# Antibody Fv variants against a Bacillales DUF4440 domain-containing protein

The target was a DUF4440 domain-containing protein from Bacillales.

Target sequence: MSDDKEKILAVYQRINEAMVNKDTEMLDNIFNDNHKFLHMNGYQQSKQEWLEQIENEEMKYFKTMPQKITVTFNGNTAILICDNKIDARIYGIRNTWSMKVRMYFEKRGEEWFPVRASESTSI

Starting Fv, numbered sequentially along each chain: VH: EVQLVQSGAEVKKPGASVKVSCKASGYSLIVGSSHWVRQAPGQGLEWIGGIFLLMDLTKYRQKFQGRVTMTADTSTSTVYMELSSLRSEDTAVYYCARALPIELGKRTVRTVSVWGQGTLVTVSS VL: DVQVTQSPSSLSASVGDRVTITCRSSQSLLDSDGLTYLSWYLHKPGKAPQLLIYEVSNRASGVPDRFSGSGSGTDFTLTISSLQPEDFATYYCMQNIELPLTFGQGTKVEIK

Computed backbone of the complex, before any changes:
């Protein structure tokens, strides 16, 4: 349980670091091709759309500052919820964006993988 | 082709509210951000606030906080600005504008680049 | 908040003249991504503002070559190399390094 939580936290940290480093190859390897980034207004951003916007610097991340993270387990599945402050320039406007992120994980062997979708809402 | 078309001129009394609409065509409201800027007679341009739909957030200039509400209707591609408790100094032309992330065949534009025609709001007793 | 200040507030010029307008910011507009977030706009009464220059020196689509921008850090210049009849207007600089977005006071270019 503690070891599994630490593995999930490491995956989430690697995602945030890849966003800041503009490492779209790492993000492409972490997320399945069908992964969706869901927004509270109902918009579903595809993985391809998200990675293209990072690569083109339409979404430019400078720093992430996780404030609170919880992980809830159900067997080989888990839900990560993070209150994250994200310093980013999004479509030309820089701000520190306060977001609640929900991410779903599945365990496969000894590793944990993001699955299905990620959800974000403003706080 | 990106176009922003605003609602018509308004005449209001002090203390009233006004709601100005801005219909966007040729782009998604989600990609990019929508902004409102005003110009009072004899004055320069003043940013009021913006709506950032991907981030599910609105931001207002501090002097308008508490009097302004910005909303969007993605089904009609329309953004709105409502300004309440109107005063004579709120007489101005109100512009909607959009920050566009990409310009076709050129560098990415990372600033406000498309503007509506303006809406005159007159506040008089 | 970042303030931007223009000079002069107005000027008179003839068709064919070279016109220079300056903009100074209260802090550097160079961001950590290596880009400088200063834009120039043209505005005529009864018309929408029009983007001329973004990121100091990049002309927007359809903007004539006679418009150029320069500068760095806190000091910026818009130059119109040979003023045309359609260039009599008010010009604004604007910063978007951070919110709130702020504009210069404007420079009115009038026919002499």
């Amino acid at each position: 349980m503690s070891d599994d939580k630490e593995k999930i936290l490491a995956v989430y940290q690697r995602i945030n670091e890849a966003m800041v480093n503009k490492d779209t190859e790492m993000l492409d390897n972490i997320f399945n091709d069908n992964h969706k980034f869901l927004h509270m207004n109902g918009y579903q951003q595809s993985k391809q759309e998200w990675l293209e916007q990072i690569e083109n610097e339409e979404m430019k991340y400078f720093k992430t500052m996780p404030q609170k993270i919880t992980v809830t387990f159900n067997g080989n599945t888990a839900i990560l919820i993070c209150d994250n402050k994200i310093d980013a320039r999004i479509y030309g406007i820089r701000n520190t964006w306060s977001m609640k992120v929900r991410m779903y994980f599945e365990k496969r062997g000894e590793e944990w993988f993001p699955v299905r979708a990620s959800e974000s809402t403003s706080i | 082709e990106v176009q922003l078309v605003q609602s018509g001129a308004e005449v209001k009394k002090p203390g009233a509210s006004v709601k100005v609409s801005c219909k966007a065509s040729g782009y998604s409201l989600i990609v990019g951000s929508s902004h409102w800027v005003r110009q009072a007679p004899g004055q320069g341009l003043e940013w009021i606030g913006g709506i950032f739909l991907l981030m599910d957030l609105t931001k207002y200039r501090q002097k308008f906080q508490g009097r302004v509400t910005m909303t969007a209707d993605t089904s009609t591609s329309t953004v709105y600005m409502e300004l309440s408790s109107l005063r004579s100094e709120d007489t101005a032309v109100y512009y909607c504008a959009r920050a566009l992330p990409i310009e076709l065949g050129k560098r990415t534009v990372r600033t406000v680049s498309v503007w509506g025609q303006g809406t005159l709001v007159t506040v008089s007793s | 908040d970042v303030q931007v200040t223009q000079s002069p507030s107005s000027l008179s010029a003839s068709v064919g003249d070279r016109v220079t307008i300056t903009c100074r910011s209260s802090q550097s507009l160079l961001d950590s991504d290596g880009l400088t977030y200063l834009s120039w706009y043209l505005h005529k009464p009864g018309k929408a503002p029009q983007l001329l220059i973004y990121e100091v020196s990049n002309r927007a689509s359809g903007v004539p070559d006679r418009f150029s921008g320069s500068g760095s850090g806190t000091d910026f210049t818009l130059t119109i190399s040979s003023l045309q009849p359609e260039d009599f207007a008010t010009y604004y600089c604007m910063q978007n390094i951070e919110l709130p977005l702020t504009f210069g006071q404007g420079t009115k270019v009038e026919i002499k």

All structures were computed, as was every verdict on whether a replacement helped, hurt or left binding alone; nothing was measured.

## 1. Heavy-chain L54V

The CDR-H2 replacement L54V left predicted binding about the same, and the parent sequence was kept. Leucine had rested against target His39, Tyr43, Met59 and Tyr91. The shorter valine no longer packed against His39, but held the other contacts and the backbone hydrogen bond to that histidine. A smaller aliphatic side chain apparently covered enough of this largely aromatic patch.

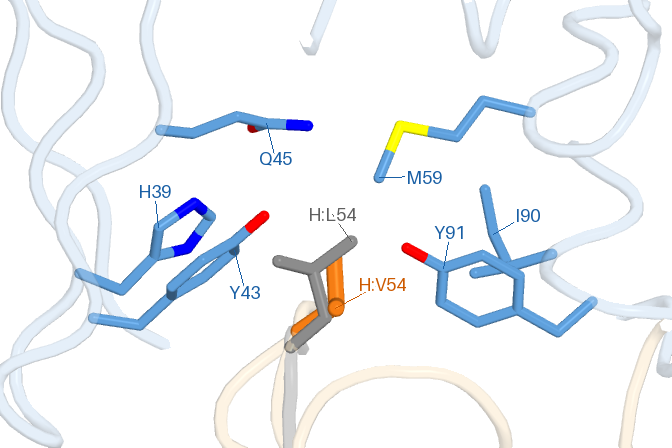
Heavy-chain L54V near target His39, Tyr43, Met59 and Tyr91, with the old side chain gray, the new one orange and target residues blue. The close-ups each come from a single predicted structure, whose polar contacts are dashed; the discussion ignores those that don't recur across predictions.

## 2. Light-chain S32E and L99D

A mutant combining S32E in CDR-L1 with L99D in CDR-L3 ranked level with the parent sequence and was set aside. Glu32 turned serine's hydrogen bond to target Arg94 into a salt bridge, but lost contact with target Phe62 and approached the like charge of target Asp87. Asp99 gave up leucine's packing against target Ile93 and Asn95 without finding a steady partner.

The pose also shifted. Heavy-chain Arg107 and Thr108 reached target Glu58, while heavy-chain Val31, His35 and Leu54 lost contacts. Gains and losses may have cancelled.

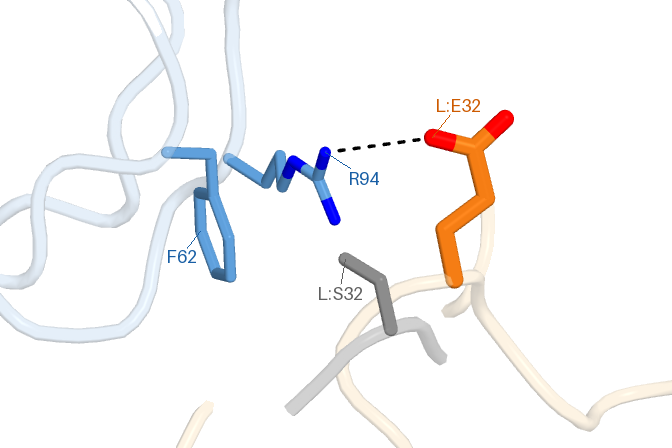
Light-chain S32E beside target Phe62 and Arg94.

## 3. Heavy-chain V31K

V31K, in CDR-H1, was predicted to boost binding and became part of the parent sequence. Valine had offered only nonpolar contact with target Tyr91. Lysine preserved that contact and added a salt bridge to target Glu49. The benefit probably came from its two-part chemistry: a hydrocarbon stem that can lie against a ring, and a charged tip that can reach a carboxylate.

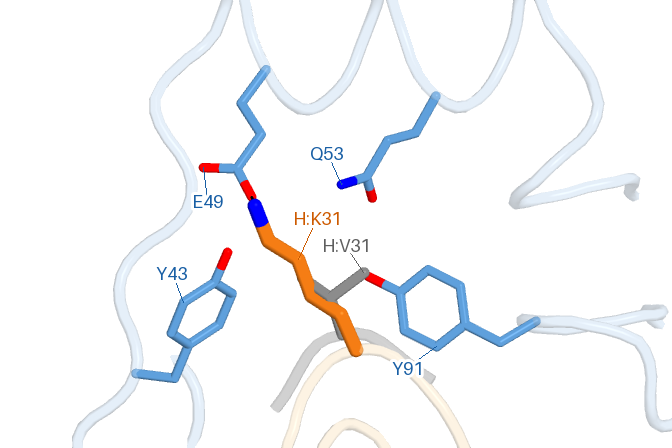
Heavy-chain V31K among target Tyr43, Glu49, Gln53 and Tyr91.

## 4. Heavy-chain K31L and D56Y

With K31L in CDR-H1 and D56Y in CDR-H2, the modelled interface deteriorated, so neither was retained. Leu31 lost the salt bridge to target Glu49 and only grazed target Tyr91 and nearby residues. Tyr56 kept the backbone hydrogen bond to target Ser122 and added packing against target Met40 and Asn41. Losing the lysine's interactions was a plausible cause, although a cost from replacing Asp56 could not be excluded.

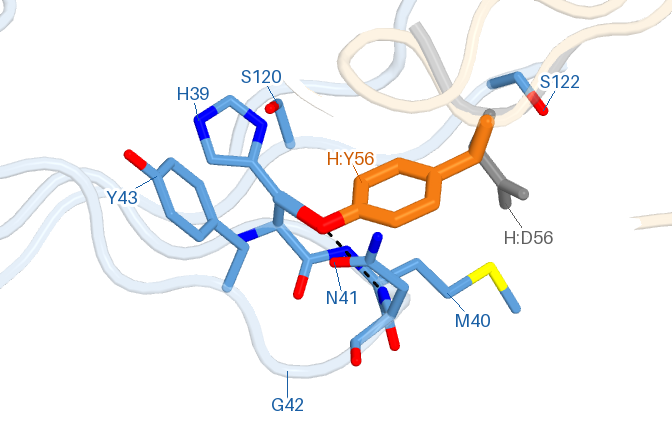
Heavy-chain D56Y near target Met40, Asn41 and Ser122.

## 5. Heavy-chain R110Y and light-chain S32E

Together, R110Y in CDR-H3 and S32E in CDR-L1 were predicted to strengthen binding greatly, and both entered the parent sequence. Heavy-chain Arg110 had only brushed the target. Tyrosine lay against target Glu58, Tyr91 and Gly92 and hydrogen-bonded to Glu58. Light-chain Glu32 kept serine's contact with target Phe62 and gained a salt bridge to target Arg94, despite the nearby negative charge of target Asp87.

Elsewhere, heavy-chain Arg107 formed a salt bridge with target Glu57 and heavy-chain Asp56 gained a hydrogen bond to target Ser122, while heavy-chain His35 and Leu54 lost contacts. Tyrosine's ring and hydroxyl seemed well suited to a partly aromatic, partly acidic surface, but the gain belonged to the pair of replacements.

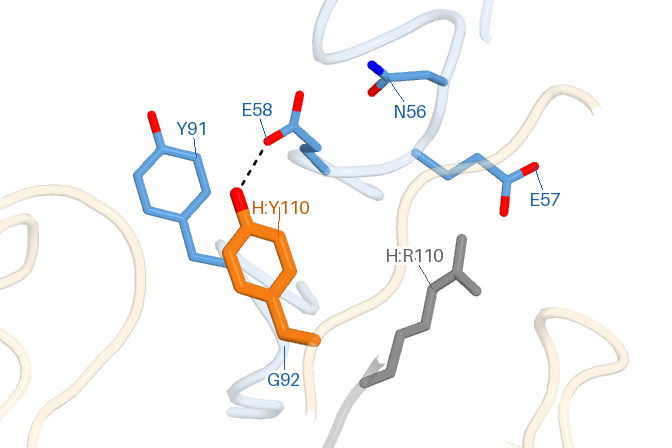
Heavy-chain R110Y with target Asn56, Glu57, Glu58, Tyr91 and Gly92.

## 6. Heavy-chain K106Y

Introducing K106Y into CDR-H3 made no appreciable difference to predicted binding, and the parent sequence stood. Lysine had made only glancing contact with target Asn56, whereas tyrosine hydrogen-bonded to target Glu57. Such a bond may have been worth little if it merely replaced one to water.

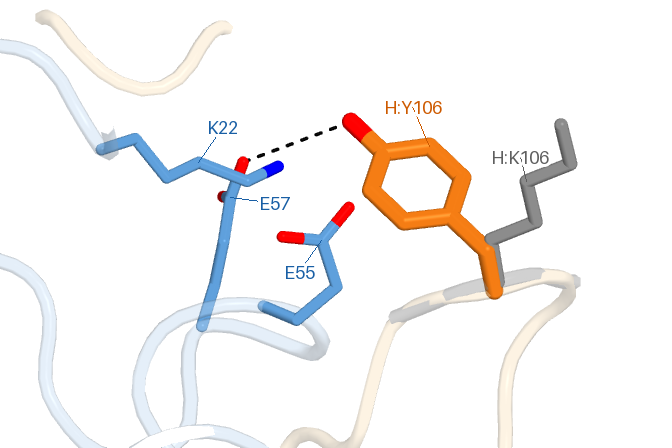
Heavy-chain K106Y near target Lys22, Glu55 and Glu57.

## 7. Heavy-chain R107K

The CDR-H3 mutant R107K ranked about the same as the parent sequence and was not adopted. Lysine reproduced both arginine's packing against target Glu57 and its salt bridge to that residue. Either long, positively charged side chain appeared to serve.

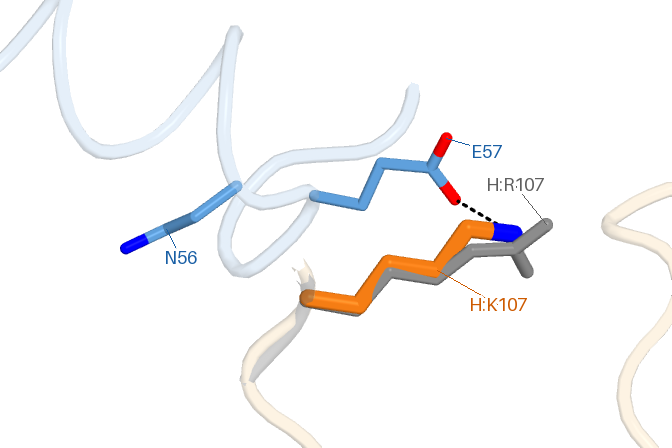
Heavy-chain R107K beside target Asn56 and Glu57.

## 8. Heavy-chain F52L

With F52L in CDR-H2, the modelled interaction got stronger, and this mutant became the parent sequence. Leucine touched the same target residues as phenylalanine: Ile90, Tyr91, Ile93 and Trp97. Nearby, heavy-chain Met55 exchanged its contact with target Met99 for one with target Met40. The contacts alone did not explain the gain, though a smaller, branched side chain may have fitted this hydrophobic cluster more comfortably than a rigid ring.

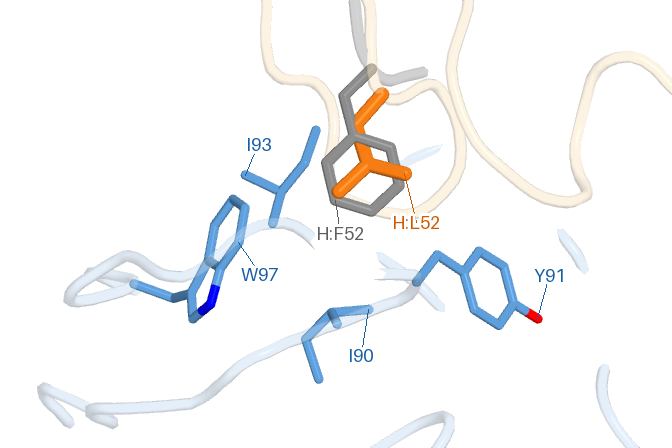
Heavy-chain F52L among target Ile90, Tyr91, Ile93 and Trp97.

## 9. Heavy-chain A99D and light-chain I97Y

Pairing A99D in CDR-H3 with I97Y in CDR-L3 left the modelled interface about as good as before, and neither was carried forward. Heavy-chain Ala99 had no stable target contact, and aspartate only skimmed target Tyr91 and Ile93, which offered no complementary charge. Light-chain Tyr97 kept isoleucine's backbone hydrogen bond to target Arg89. New contacts from heavy-chain Leu54 to target Asn41 and from heavy-chain Asp56 to target Met40 brought no evident advantage.

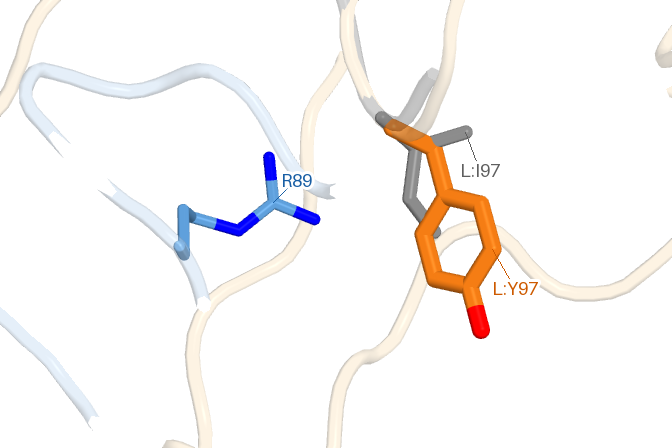
Light-chain I97Y beside target Arg89.

## 10. Light-chain Y37D

Y37D, in CDR-L1, was predicted to leave binding roughly unchanged, so the parent sequence kept its tyrosine. That residue had lain against target Arg89 and hydrogen-bonded to it, while aspartate made no lasting target contact. The backbone hydrogen bond between light-chain Asn96 and target Arg89 also disappeared, along with some heavy-chain contacts. Heavy-chain gains at target Met40 and Asn41 may have compensated, but the contacts did not clearly account for this tolerance.

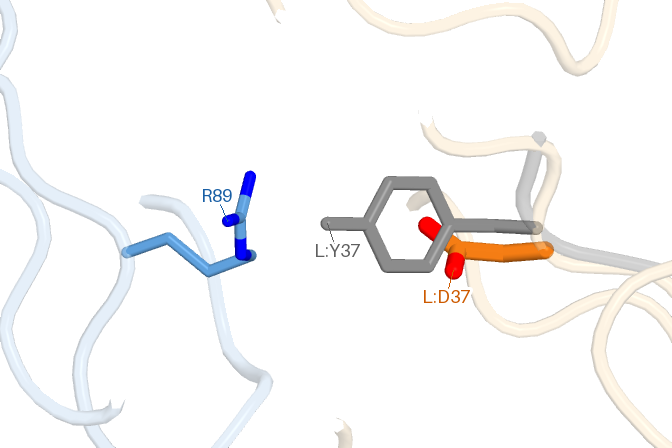
Light-chain Y37D near target Arg89.

## 11. Light-chain E32D

Shortening a CDR-L1 acid through E32D preserved predicted binding, and the parent sequence stayed in place. Aspartate retained the contact with target Phe62 and the salt bridge to target Arg94 while avoiding the close approach to target Asp87. That like-charge pairing had probably cost little.

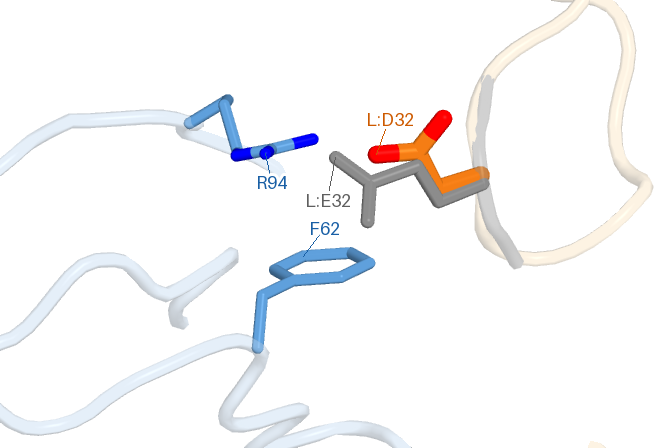
Light-chain E32D with target Phe62 and Arg94.

## 12. Heavy-chain T108N

The CDR-H3 replacement T108N ranked alongside the parent sequence and was dropped. Asparagine traded threonine's side-chain hydrogen bond to target Asn56 for one to target Glu58, and rested against both residues. The bond between its own backbone and that of Asn56 persisted, so the exchange looked like an even trade around a fixed main-chain contact.

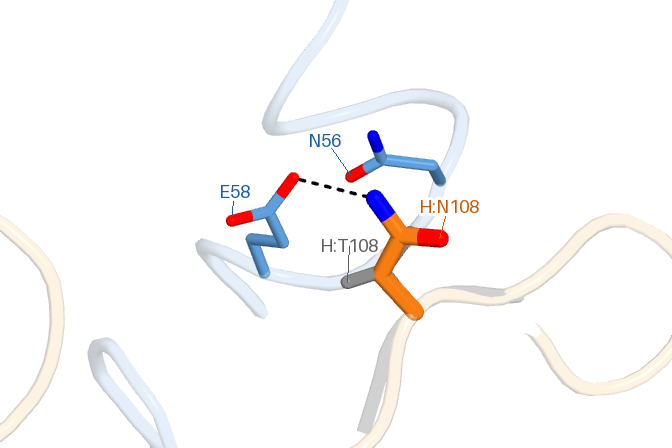
Heavy-chain T108N beside target Asn56 and Glu58.

## 13. Light-chain E32M

After E32M in CDR-L1, the modelled interaction was about as strong as before, and the parent sequence was retained. Methionine stayed against target Phe62 but removed both the attraction to target Arg94 and the repulsion from target Asp87. Heavy-chain Leu54 also gained a backbone hydrogen bond with target Asn41. The salt bridge thus seemed dispensable, which pointed indirectly to heavy-chain Tyr110 as the larger contributor in mutant 5.

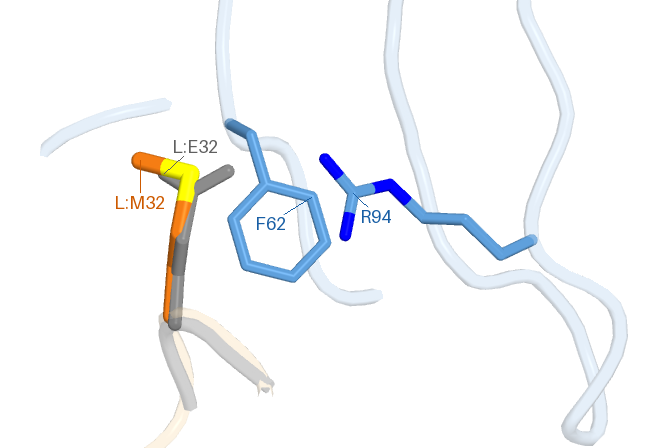
Light-chain E32M near target Phe62 and Arg94.

## 14. Light-chain I97Y

On its own, I97Y in CDR-L3 was predicted neither to boost nor to diminish binding appreciably, and it was not kept. The backbone hydrogen bond to target Arg89 survived and the ring found no new partner, while heavy-chain Lys31 lost its packing against target Tyr91. As in mutant 9, the position appeared to act through its main chain.

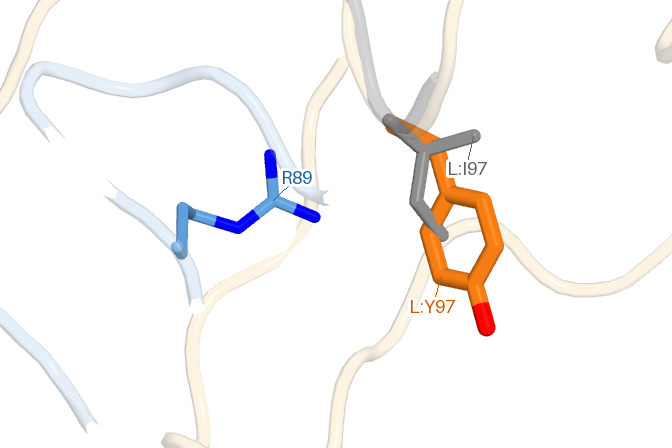
Light-chain I97Y with target Arg89.

## 15. Heavy-chain K106Q and T108Y

The CDR-H3 mutant carrying K106Q and T108Y ranked on a par with the parent sequence and did not displace it. Gln106, like lysine, scarcely reached target Asn56. Tyr108 kept the backbone bond to Asn56 and the contact with target Glu58, substituting packing against Asn56 for threonine's side-chain hydrogen bond. Further heavy-chain contacts formed with target Met40 and Asn41, again without apparent benefit.

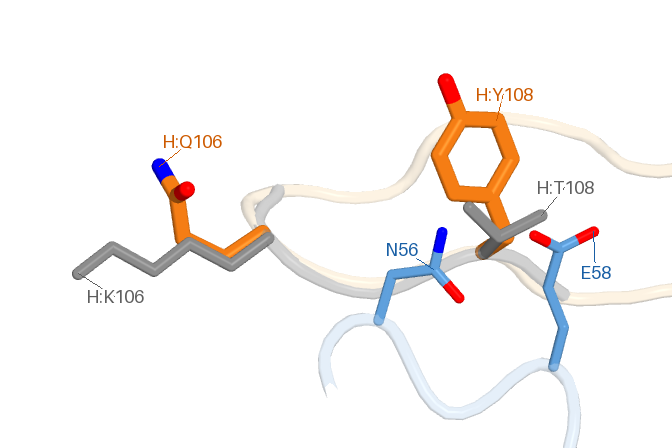
Heavy-chain T108Y and K106Q near target Asn56 and Glu58.

## The final design and what the predictions favored

The best design was mutant 8, which carried heavy-chain V31K, F52L and R110Y with light-chain S32E. It ranked far better than the starting Fv, and its interface was predicted with confidence.

Final Fv: VH: EVQLVQSGAEVKKPGASVKVSCKASGYSLIKGSSHWVRQAPGQGLEWIGGILLLMDLTKYRQKFQGRVTMTADTSTSTVYMELSSLRSEDTAVYYCARALPIELGKRTVYTVSVWGQGTLVTVSS VL: DVQVTQSPSSLSASVGDRVTITCRSSQSLLDEDGLTYLSWYLHKPGKAPQLLIYEVSNRASGVPDRFSGSGSGTDFTLTISSLQPEDFATYYCMQNIELPLTFGQGTKVEIK

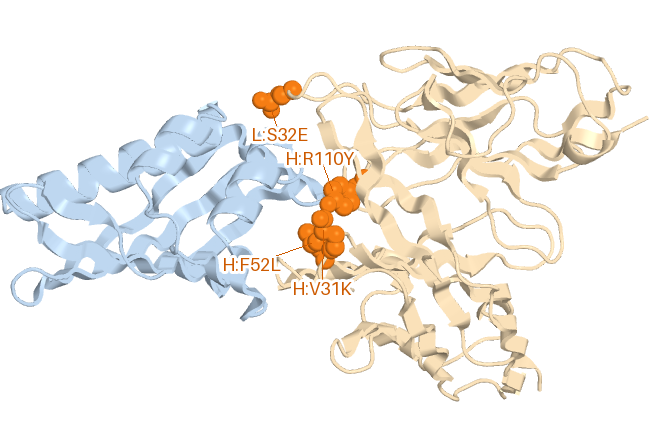
The whole final complex, with the target pale blue, the binder pale orange and side chains that differ from the start as orange spheres.

The predictions favored aliphatic side chains in CDR-H2 against the target's hydrophobic surface around Tyr43, Ile90, Tyr91, Ile93 and Trp97. Heavy-chain Leu52, Leu54, Met55 and Leu57 covered this area, with leucine preferred to phenylalanine at 52 and valine tolerated at 54.

Beside it, they favored partners for the target's glutamates. Heavy-chain Lys31 paired with target Glu49 when introduced and with target Glu58 in the final model. Heavy-chain Tyr110, introduced only as part of a pair, combined ring packing with a hydrogen bond to Glu58. Arginine or lysine at heavy-chain 107 met target Glu57.

On the light chain, Asp31, Glu32 and Asp33 complemented the basic patch formed by target Arg89 and Arg94, although position 32 did as well with aspartate or methionine, both of which still touched target Phe62. The replacements tried at light-chain 37 and 97 and heavy-chain 99, 106 and 108 offered no predicted gain. The combination to avoid was leucine at heavy-chain 31 with tyrosine at heavy-chain 56, which gave up a salt bridge and was predicted to weaken binding despite its added packing.